# Exploring a nanobody interface with a PadR family regulator

The target is a DNA-binding transcriptional regulator of the PadR family, from Microbacteriaceae. The binding site spans a pair of its strands, along with neighbouring loops and helices.

Target sequence, possibly one domain of the protein: MANKEMREPTFMVLAALANGPKHGYALIKEADELSHGRVQLKVGTLYAALERLQTEGLVAISGEEIVDGRRRRYFCILEEGSSQLEAEITRMEQYAREARLRIRPAIAFTMLAPARGLAH

Starting nanobody: QVQLQESGGGLVQAGGSLRLSCAASGSTSRFYIMTWYRQAPGKQREWVATMALPGYKNYASSVEGRFTLSRDNAKNTVYLQMNSLKPEDTAVYYCNLVRRTDRYWGQGTQVTVSS

The two are predicted to dock like this:
Amino acid sequence: MANKEMREPTFMVLAALANGPKHGYALIKEADELSHGRVQLKVGTLYAALERLQTEGLVAISGEEIVDGRRRRYFCILEEGSSQLEAEITRMEQYAREARLRIRPAIAFTMLAPARGLAH
Amino acid sequence: QVQLQESGGGLVQAGGSLRLSCAASGSTSRFYIMTWYRQAPGKQREWVATMALPGYKNYASSVEGRFTLSRDNAKNTVYLQMNSLKPEDTAVYYCNLVRRTDRYWGQGTQVTVSS
């Protein structure tokens, strides 16, 4: 029903999972790296996002094991998660192009103007 | 509905090899994830290996380097090549398919590794 806006932490989690399954600390590290420090997920925020994404069918738990007494759980992106990530990338690129055209109206005029030798 | 059938289990001596197969039938497509689990008597089911989209492979630390996943998309089948088998690998091996929020399980195949 609702067309939900993808928040930046959600985008970074899906992007970090796009090239393979990862465990929670790897996701925090990847989100930090991909965003150049802009997105620094806390553990609680990460797992709340992963729970929502699992409920929405965008990610799944892909493995779980105990290593040195600690539980390590892996998450992977599902087909719908990849599709929504790609759609969001397309929207961001389109918005960036439109904004850039408005920053440089003279360039946009030149690109649109040359038909039939118009002059003012 | 999806149905899964495991095969390839059996009795093998320590150090030996087996190849398990998990064949998926029904409404399957290239957007599903196939995972191997195993359960020894009296123990909890444990994760072994996952074949994810797009063909990404991930292994439990206890089997990494010894077990190898492969996939035949034309047959909707995932294979688990198990080398250098140990008595600790003795278990019923199950395949699992995940699609969106749906999970499907096979009935399992027994692997027994003797000393």

Residues are numbered sequentially along each chain, not by an antibody scheme. Every structure and outcome here comes from computation, and none from experiment.

At the start, the binder's framework residue Trp47 lies against the target's Gly63, Glu64, Glu65 and Tyr74. Binder Trp47 and Thr50 hydrogen-bond to the backbone of target Ser62, and binder Ser61 to target Glu65. Ile33 in CDR1 rests on the target's Cys76 and Leu78, and Tyr56 in CDR2 on its Gly20 and Pro21.

Each candidate is built from, and compared with, the best design so far, called the parent.

## Candidate 1: T50S/L53R

With T50S/L53R in CDR2, predicted binding is unchanged. Serine keeps threonine's hydroxyl and its hydrogen bond to the target's Ser62 backbone. Leu53 has no stable partner, whereas arginine hydrogen-bonds to target Ser82 and the Ala18 backbone. The added bonds bring no net benefit, and the parent stays.

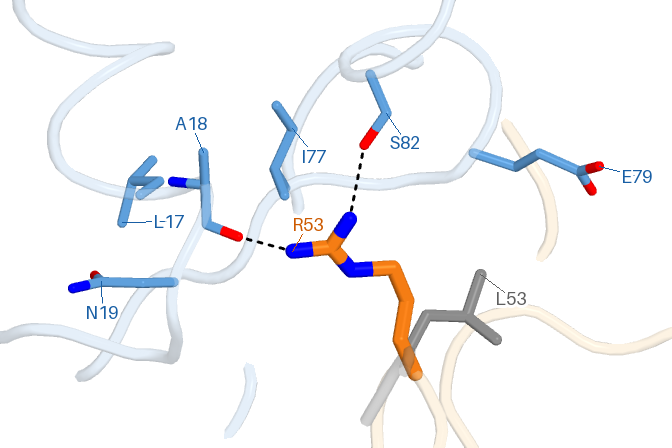
L53R near Ala18, Glu79 and Ser82, with the old side chain gray, the new one orange and target residues blue. The close-ups each come from a single predicted structure, whose polar contacts are dashed; the text goes by what most predictions agree on, which may be fewer bonds.

## Candidate 2: I33W/Y56V

I33W/Y56V gives a large predicted loss and is dropped. The original side chains cover the target's Cys76, Leu78, Gly20 and Pro21, but the variant cannot be placed reliably. Tryptophan may be too bulky at position 33, although neither replacement can be blamed individually.

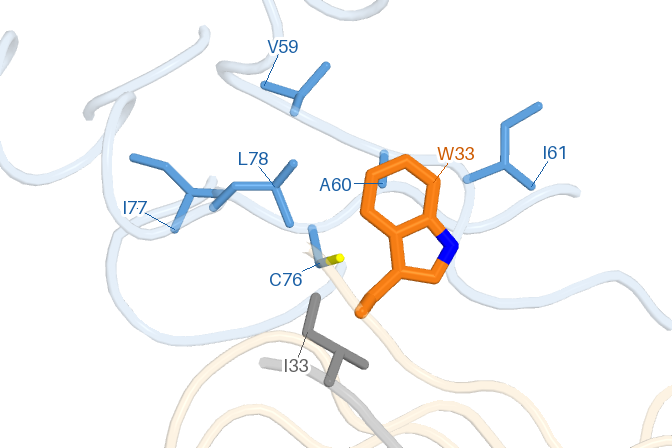
I33W beside target Cys76, Ile77 and Leu78.

## Candidate 3: V98I

Computed binding goes up with V98I in CDR3. Valine only grazes target Ala60, while isoleucine settles against it, and binder Leu53 now meets target Leu78. The extra carbon plausibly fills a small nonpolar gap. This candidate becomes the parent.

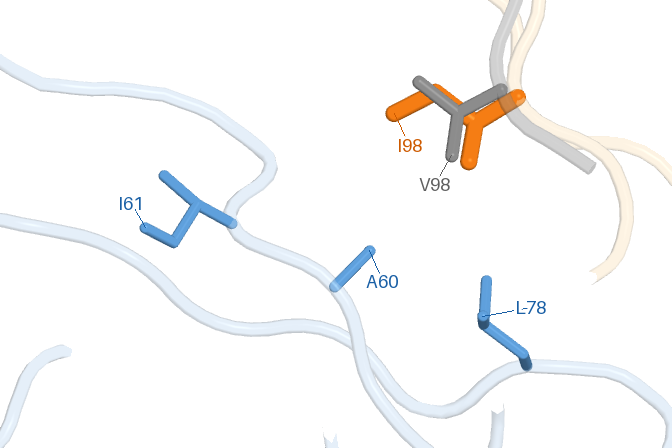
V98I with target Ala60, Ile61 and Leu78.

## Candidate 4: R100G

The predicted effect of R100G in CDR3 is strongly negative, so the parent stays. Arginine makes only glancing contact with target Leu78, yet the glycine variant has no dependable placement. That faint contact does not explain so large a loss.

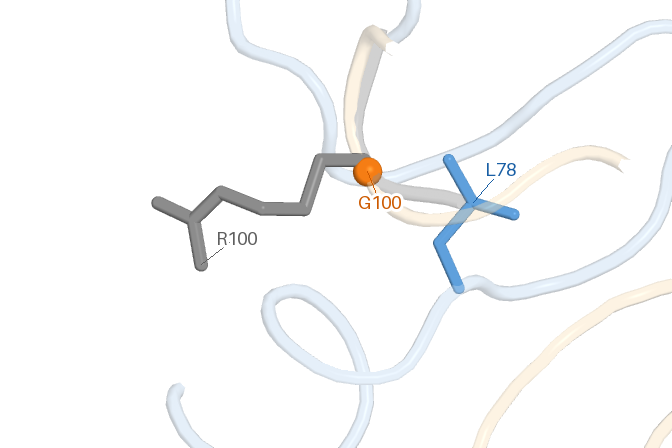
R100G near target Leu78, with the variant laid onto the parent's pose.

## Candidate 5: T101S

T101S reduces predicted binding and is discarded. In CDR3, threonine skims the target's Gln54, Thr55 and Gly57, and serine skims Gly57 and Leu78. Elsewhere, binder Leu53 loses its hold on target Leu78 and Glu79, suggesting that removing the methyl group acts indirectly by shifting the fit.

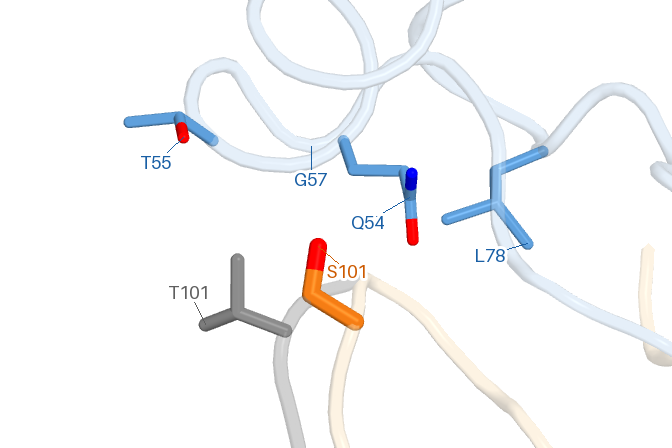
T101S among target Gln54, Thr55, Gly57 and Leu78.

## Candidate 6: F31R

F31R in CDR1 brings a predicted gain. Phenylalanine leans on target Glu79 but cannot balance its negative charge. Arginine preserves the contact and adds a salt bridge, a likely contributor to the improvement. The replacement is carried forward.

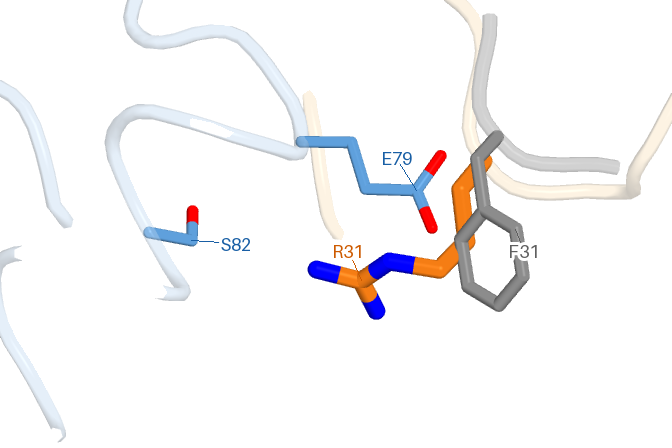
F31R beside target Glu79 and Ser82.

## Candidate 7: L53K

L53K leaves computed binding about level. Leucine lies against target Leu78 and Glu79, while lysine finds no lasting partner. Binder Ala52 and Ile98 also lose contacts, but Tyr56 gains some with target Leu17 and Ala18, perhaps compensating. The parent keeps leucine.

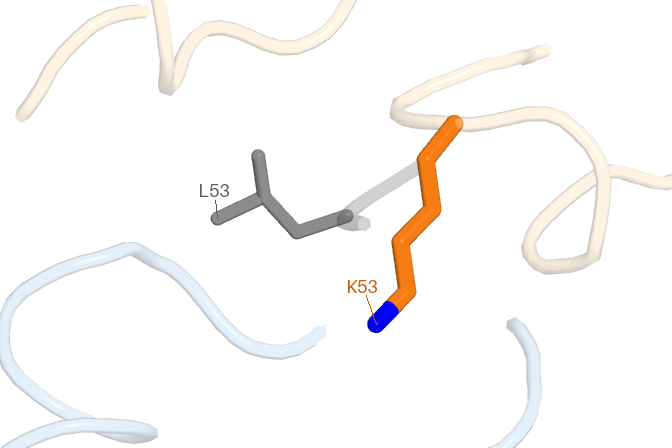
L53K with the parent laid onto the new pose and no target residue close enough to draw.

## Candidate 8: N58L/R100G

The predicted effect of N58L/R100G is neutral, and neither is adopted. In CDR2, Asn58 touches target Pro21, and leucine reaches Tyr74 as well. Gly100 brushes target Gly57 and Leu78. Glycine's earlier penalty is not apparent here, possibly because Leu58 offsets it or because a parent carrying Arg31 tolerates it better.

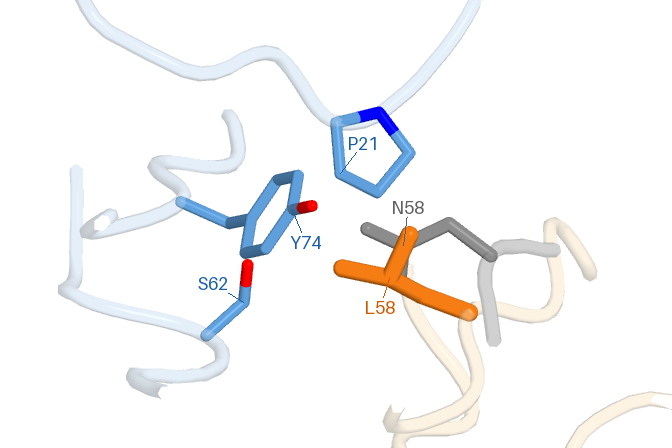
N58L with target Pro21, Ser62 and Tyr74.

## Candidate 9: N58K

Predicted binding holds steady with N58K. Lysine retains asparagine's contact with target Pro21, and its long chain extends to Tyr74. Reaching that ring seems insufficient for a gain, and Asn58 remains.

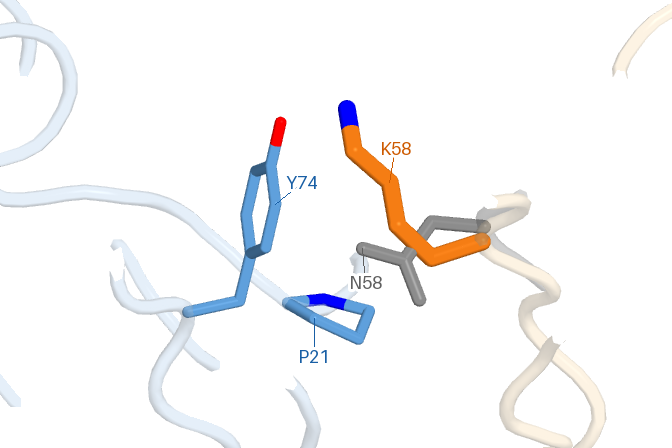
N58K next to target Pro21 and Tyr74.

## Candidate 10: R31K

R31K makes little difference to computed binding. Lysine still rests on target Glu79, but without arginine's salt bridge. A positive charge near this glutamate may therefore matter more than an exact pairing. The parent retains arginine.

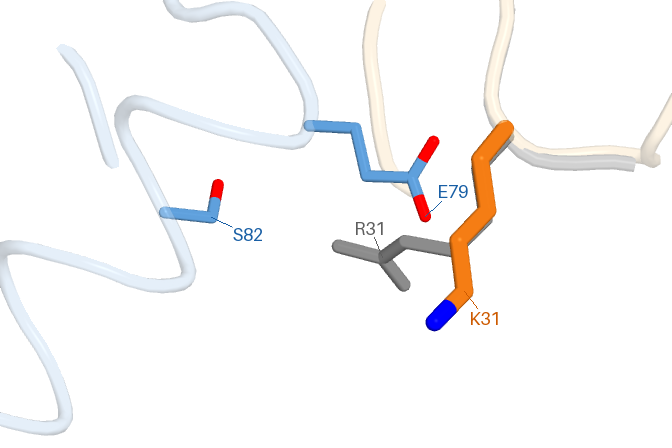
R31K near target Glu79 and Ser82.

## Candidate 11: I33Y

Computed binding goes down with I33Y, which is set aside. Isoleucine contacts target Cys76 and Leu78. Tyrosine keeps Cys76, trades Leu78 for Pro21 and Ile77, and hydrogen-bonds to the Ile77 backbone. Meanwhile, binder Thr50 loses its packing against target Ser62, and Leu53 against Leu78 and Glu79. The larger ring appears to make its contacts at its neighbours' expense.

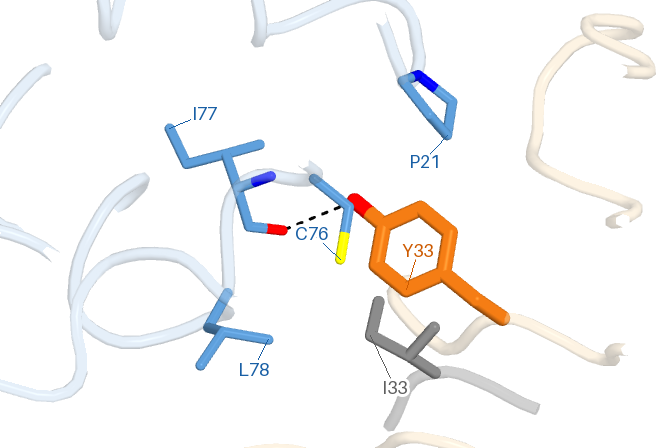
I33Y among target Pro21, Cys76, Ile77 and Leu78.

## Candidate 12: Y56A

With Y56A, predicted binding is essentially unchanged, and the parent stands. Tyrosine covers the target's loop at Asn19 and Gly20, which alanine scarcely reaches. Binder Leu53 and Pro54 pick up contacts with target Ile77 and Asn19, respectively. Either the ring contributes little or these neighbours make up for it.

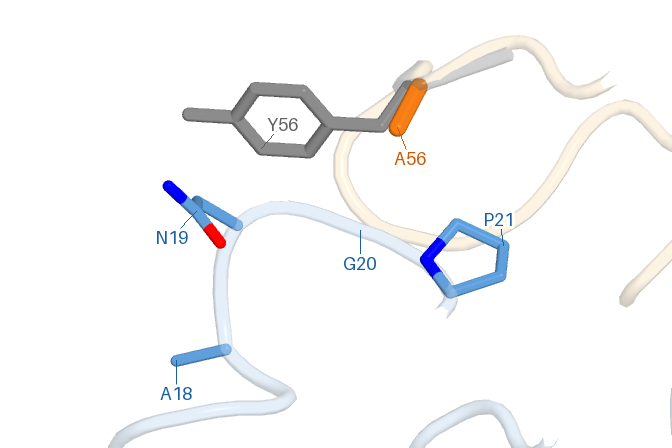
Y56A beside target Asn19, Gly20 and Pro21.

## Candidate 13: N58E

N58E produces a predicted loss and is not kept. Glutamate adds target Tyr74 to the existing Pro21 contact, just as the tolerated leucine and lysine do, so contacts do not explain the difference. Its negative charge may suit poorly a site that includes the target's Glu64 and Glu65.

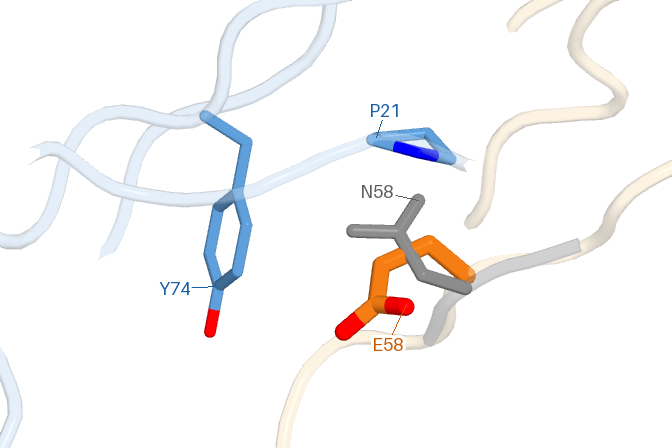
N58E with target Pro21 and Tyr74.

## Candidate 14: L53E/I98L

Predicted binding is sharply reduced by L53E/I98L, and both are dropped. Glutamate gives up Leu53's contacts with target Leu78 and Glu79, while leucine at 98 hardly reaches Ala60, where isoleucine sits snugly. Lysine at 53 sheds the same contacts without penalty, so repulsion from Glu79 or altered branching at 98 seems a likelier cause. This pair cannot separate them.

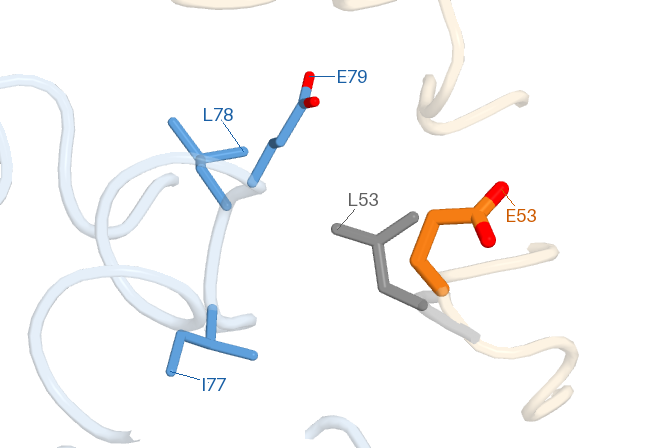
L53E near target Ile77, Leu78 and Glu79.

## Candidate 15: I33V/R100G

The predicted effect of I33V/R100G is positive, and both enter the parent. The smaller valine preserves isoleucine's contacts with target Cys76 and Leu78, and position 100 stays at the fringe of the interface. Binder Ile98 now presses on target Leu78, while Arg103 loses its hydrogen bond to the target's Ile61 backbone. Trimming these side chains may let the loops settle around Leu78, but the credit belongs to the pair.

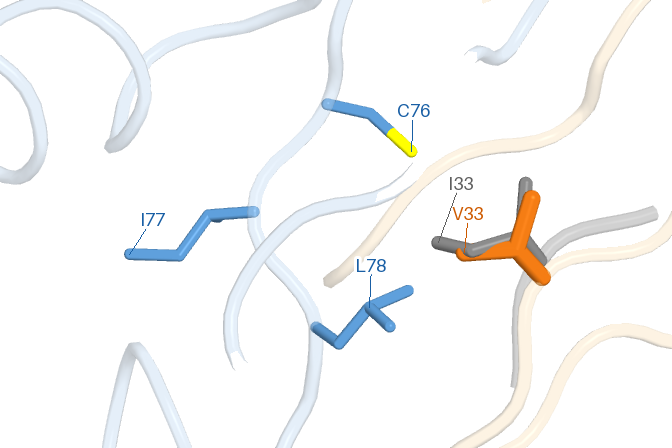
I33V beside target Cys76, Ile77 and Leu78.

## Candidate 16: Y56F/I98Y

Y56F/I98Y lowers computed binding, leaving the parent in place. Phenylalanine keeps tyrosine's contacts with target Asn19 and Gly20. Tyr98 retains target Leu78 and adds Ala60 and a hydrogen bond to the Ile61 backbone. These contacts do not account for the loss. Since position 56 tolerates even alanine, bulk at 98 is a reasonable but unproven suspect.

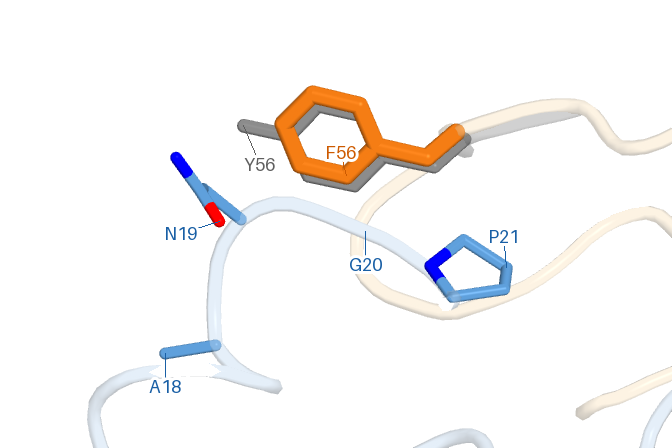
Y56F with target Asn19, Gly20 and Pro21.

## Candidate 17: A52F

A52F in CDR2 causes a large predicted loss and is rejected. Alanine sits against target Pro21, and phenylalanine spreads onto Asn19, Gly20 and Ile77 too. However, binder Val33 and Leu53 both lose target Leu78, and Leu53 also loses Glu79. The ring probably acts as a wedge where a methyl group fits.

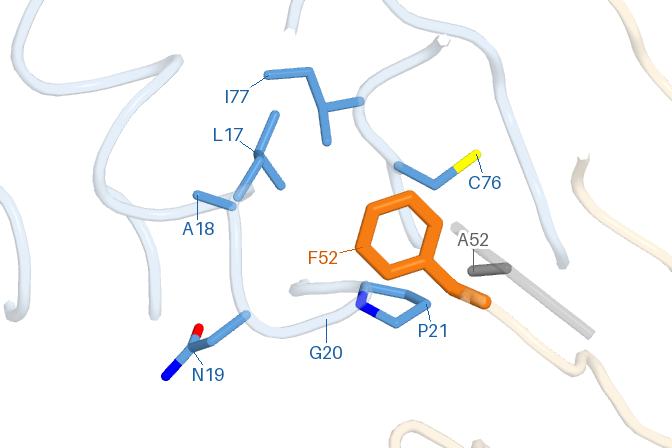
A52F among target Asn19, Gly20, Pro21 and Ile77.

## Candidate 18: Y32N

Computed binding stays about the same with Y32N in CDR1. Neither side chain contacts the target consistently, which fits the neutral result. Binder Arg103 regains its hydrogen bond to the target's Ile61 backbone without evident benefit, and Tyr32 stays.

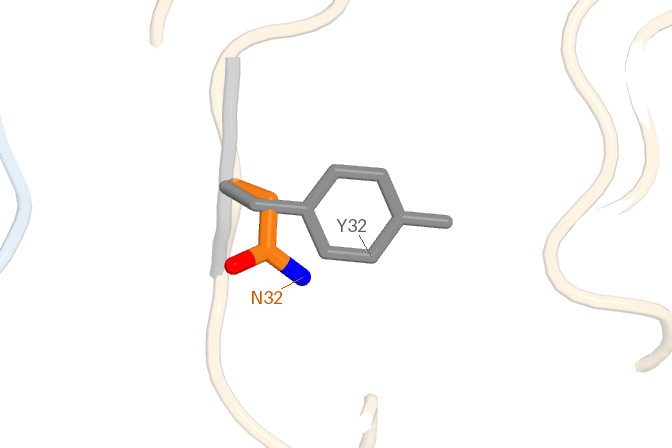
Y32N, with no target residue near enough to be drawn.

## The final design: F31R/I33V/V98I/R100G

The best design is candidate 15, which carries F31R/I33V/V98I/R100G. Its predicted binding is greatly improved over the start, and its interface is modelled with confidence.

Final sequence: QVQLQESGGGLVQAGGSLRLSCAASGSTSRRYVMTWYRQAPGKQREWVATMALPGYKNYASSVEGRFTLSRDNAKNTVYLQMNSLKPEDTAVYYCNLIRGTDRYWGQGTQVTVSS

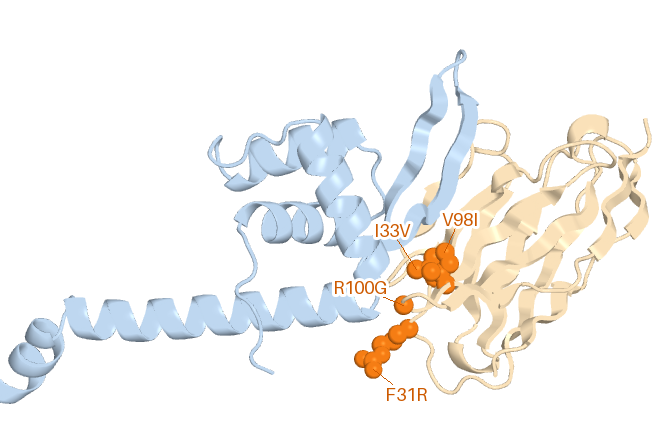
The final complex, with the target pale blue, the binder pale orange and the side chains that differ from the start as orange spheres.

## What this target wants from a binder

In the models, binder Trp47, Thr50 and Ser61 hold the target's strand from Ser62 to Glu65 through aromatic packing and hydrogen bonds. Trp47 and Ser61 are never replaced, so their importance is inferred from contacts alone.

The predictions favor a positive side chain at binder position 31, facing target Glu79. They also favor compact, branched nonpolar residues against the target's Ala60, Cys76 and Leu78: valine at 33 and isoleucine at 98. Alanine suits position 52, beside target Pro21. Binder positions 53, 56 and 58 line the interface but accept some variety, and glycine at 100 is favored only in combination with other replacements.

The predictions argue against large rings at 33 and 52, glutamate at 58 and shortening Thr101 to serine. Less certainly, they disfavor glutamate at 53 and leucine or tyrosine at 98. Across this site, a close fit and compatible charge appear to matter more than added contacts.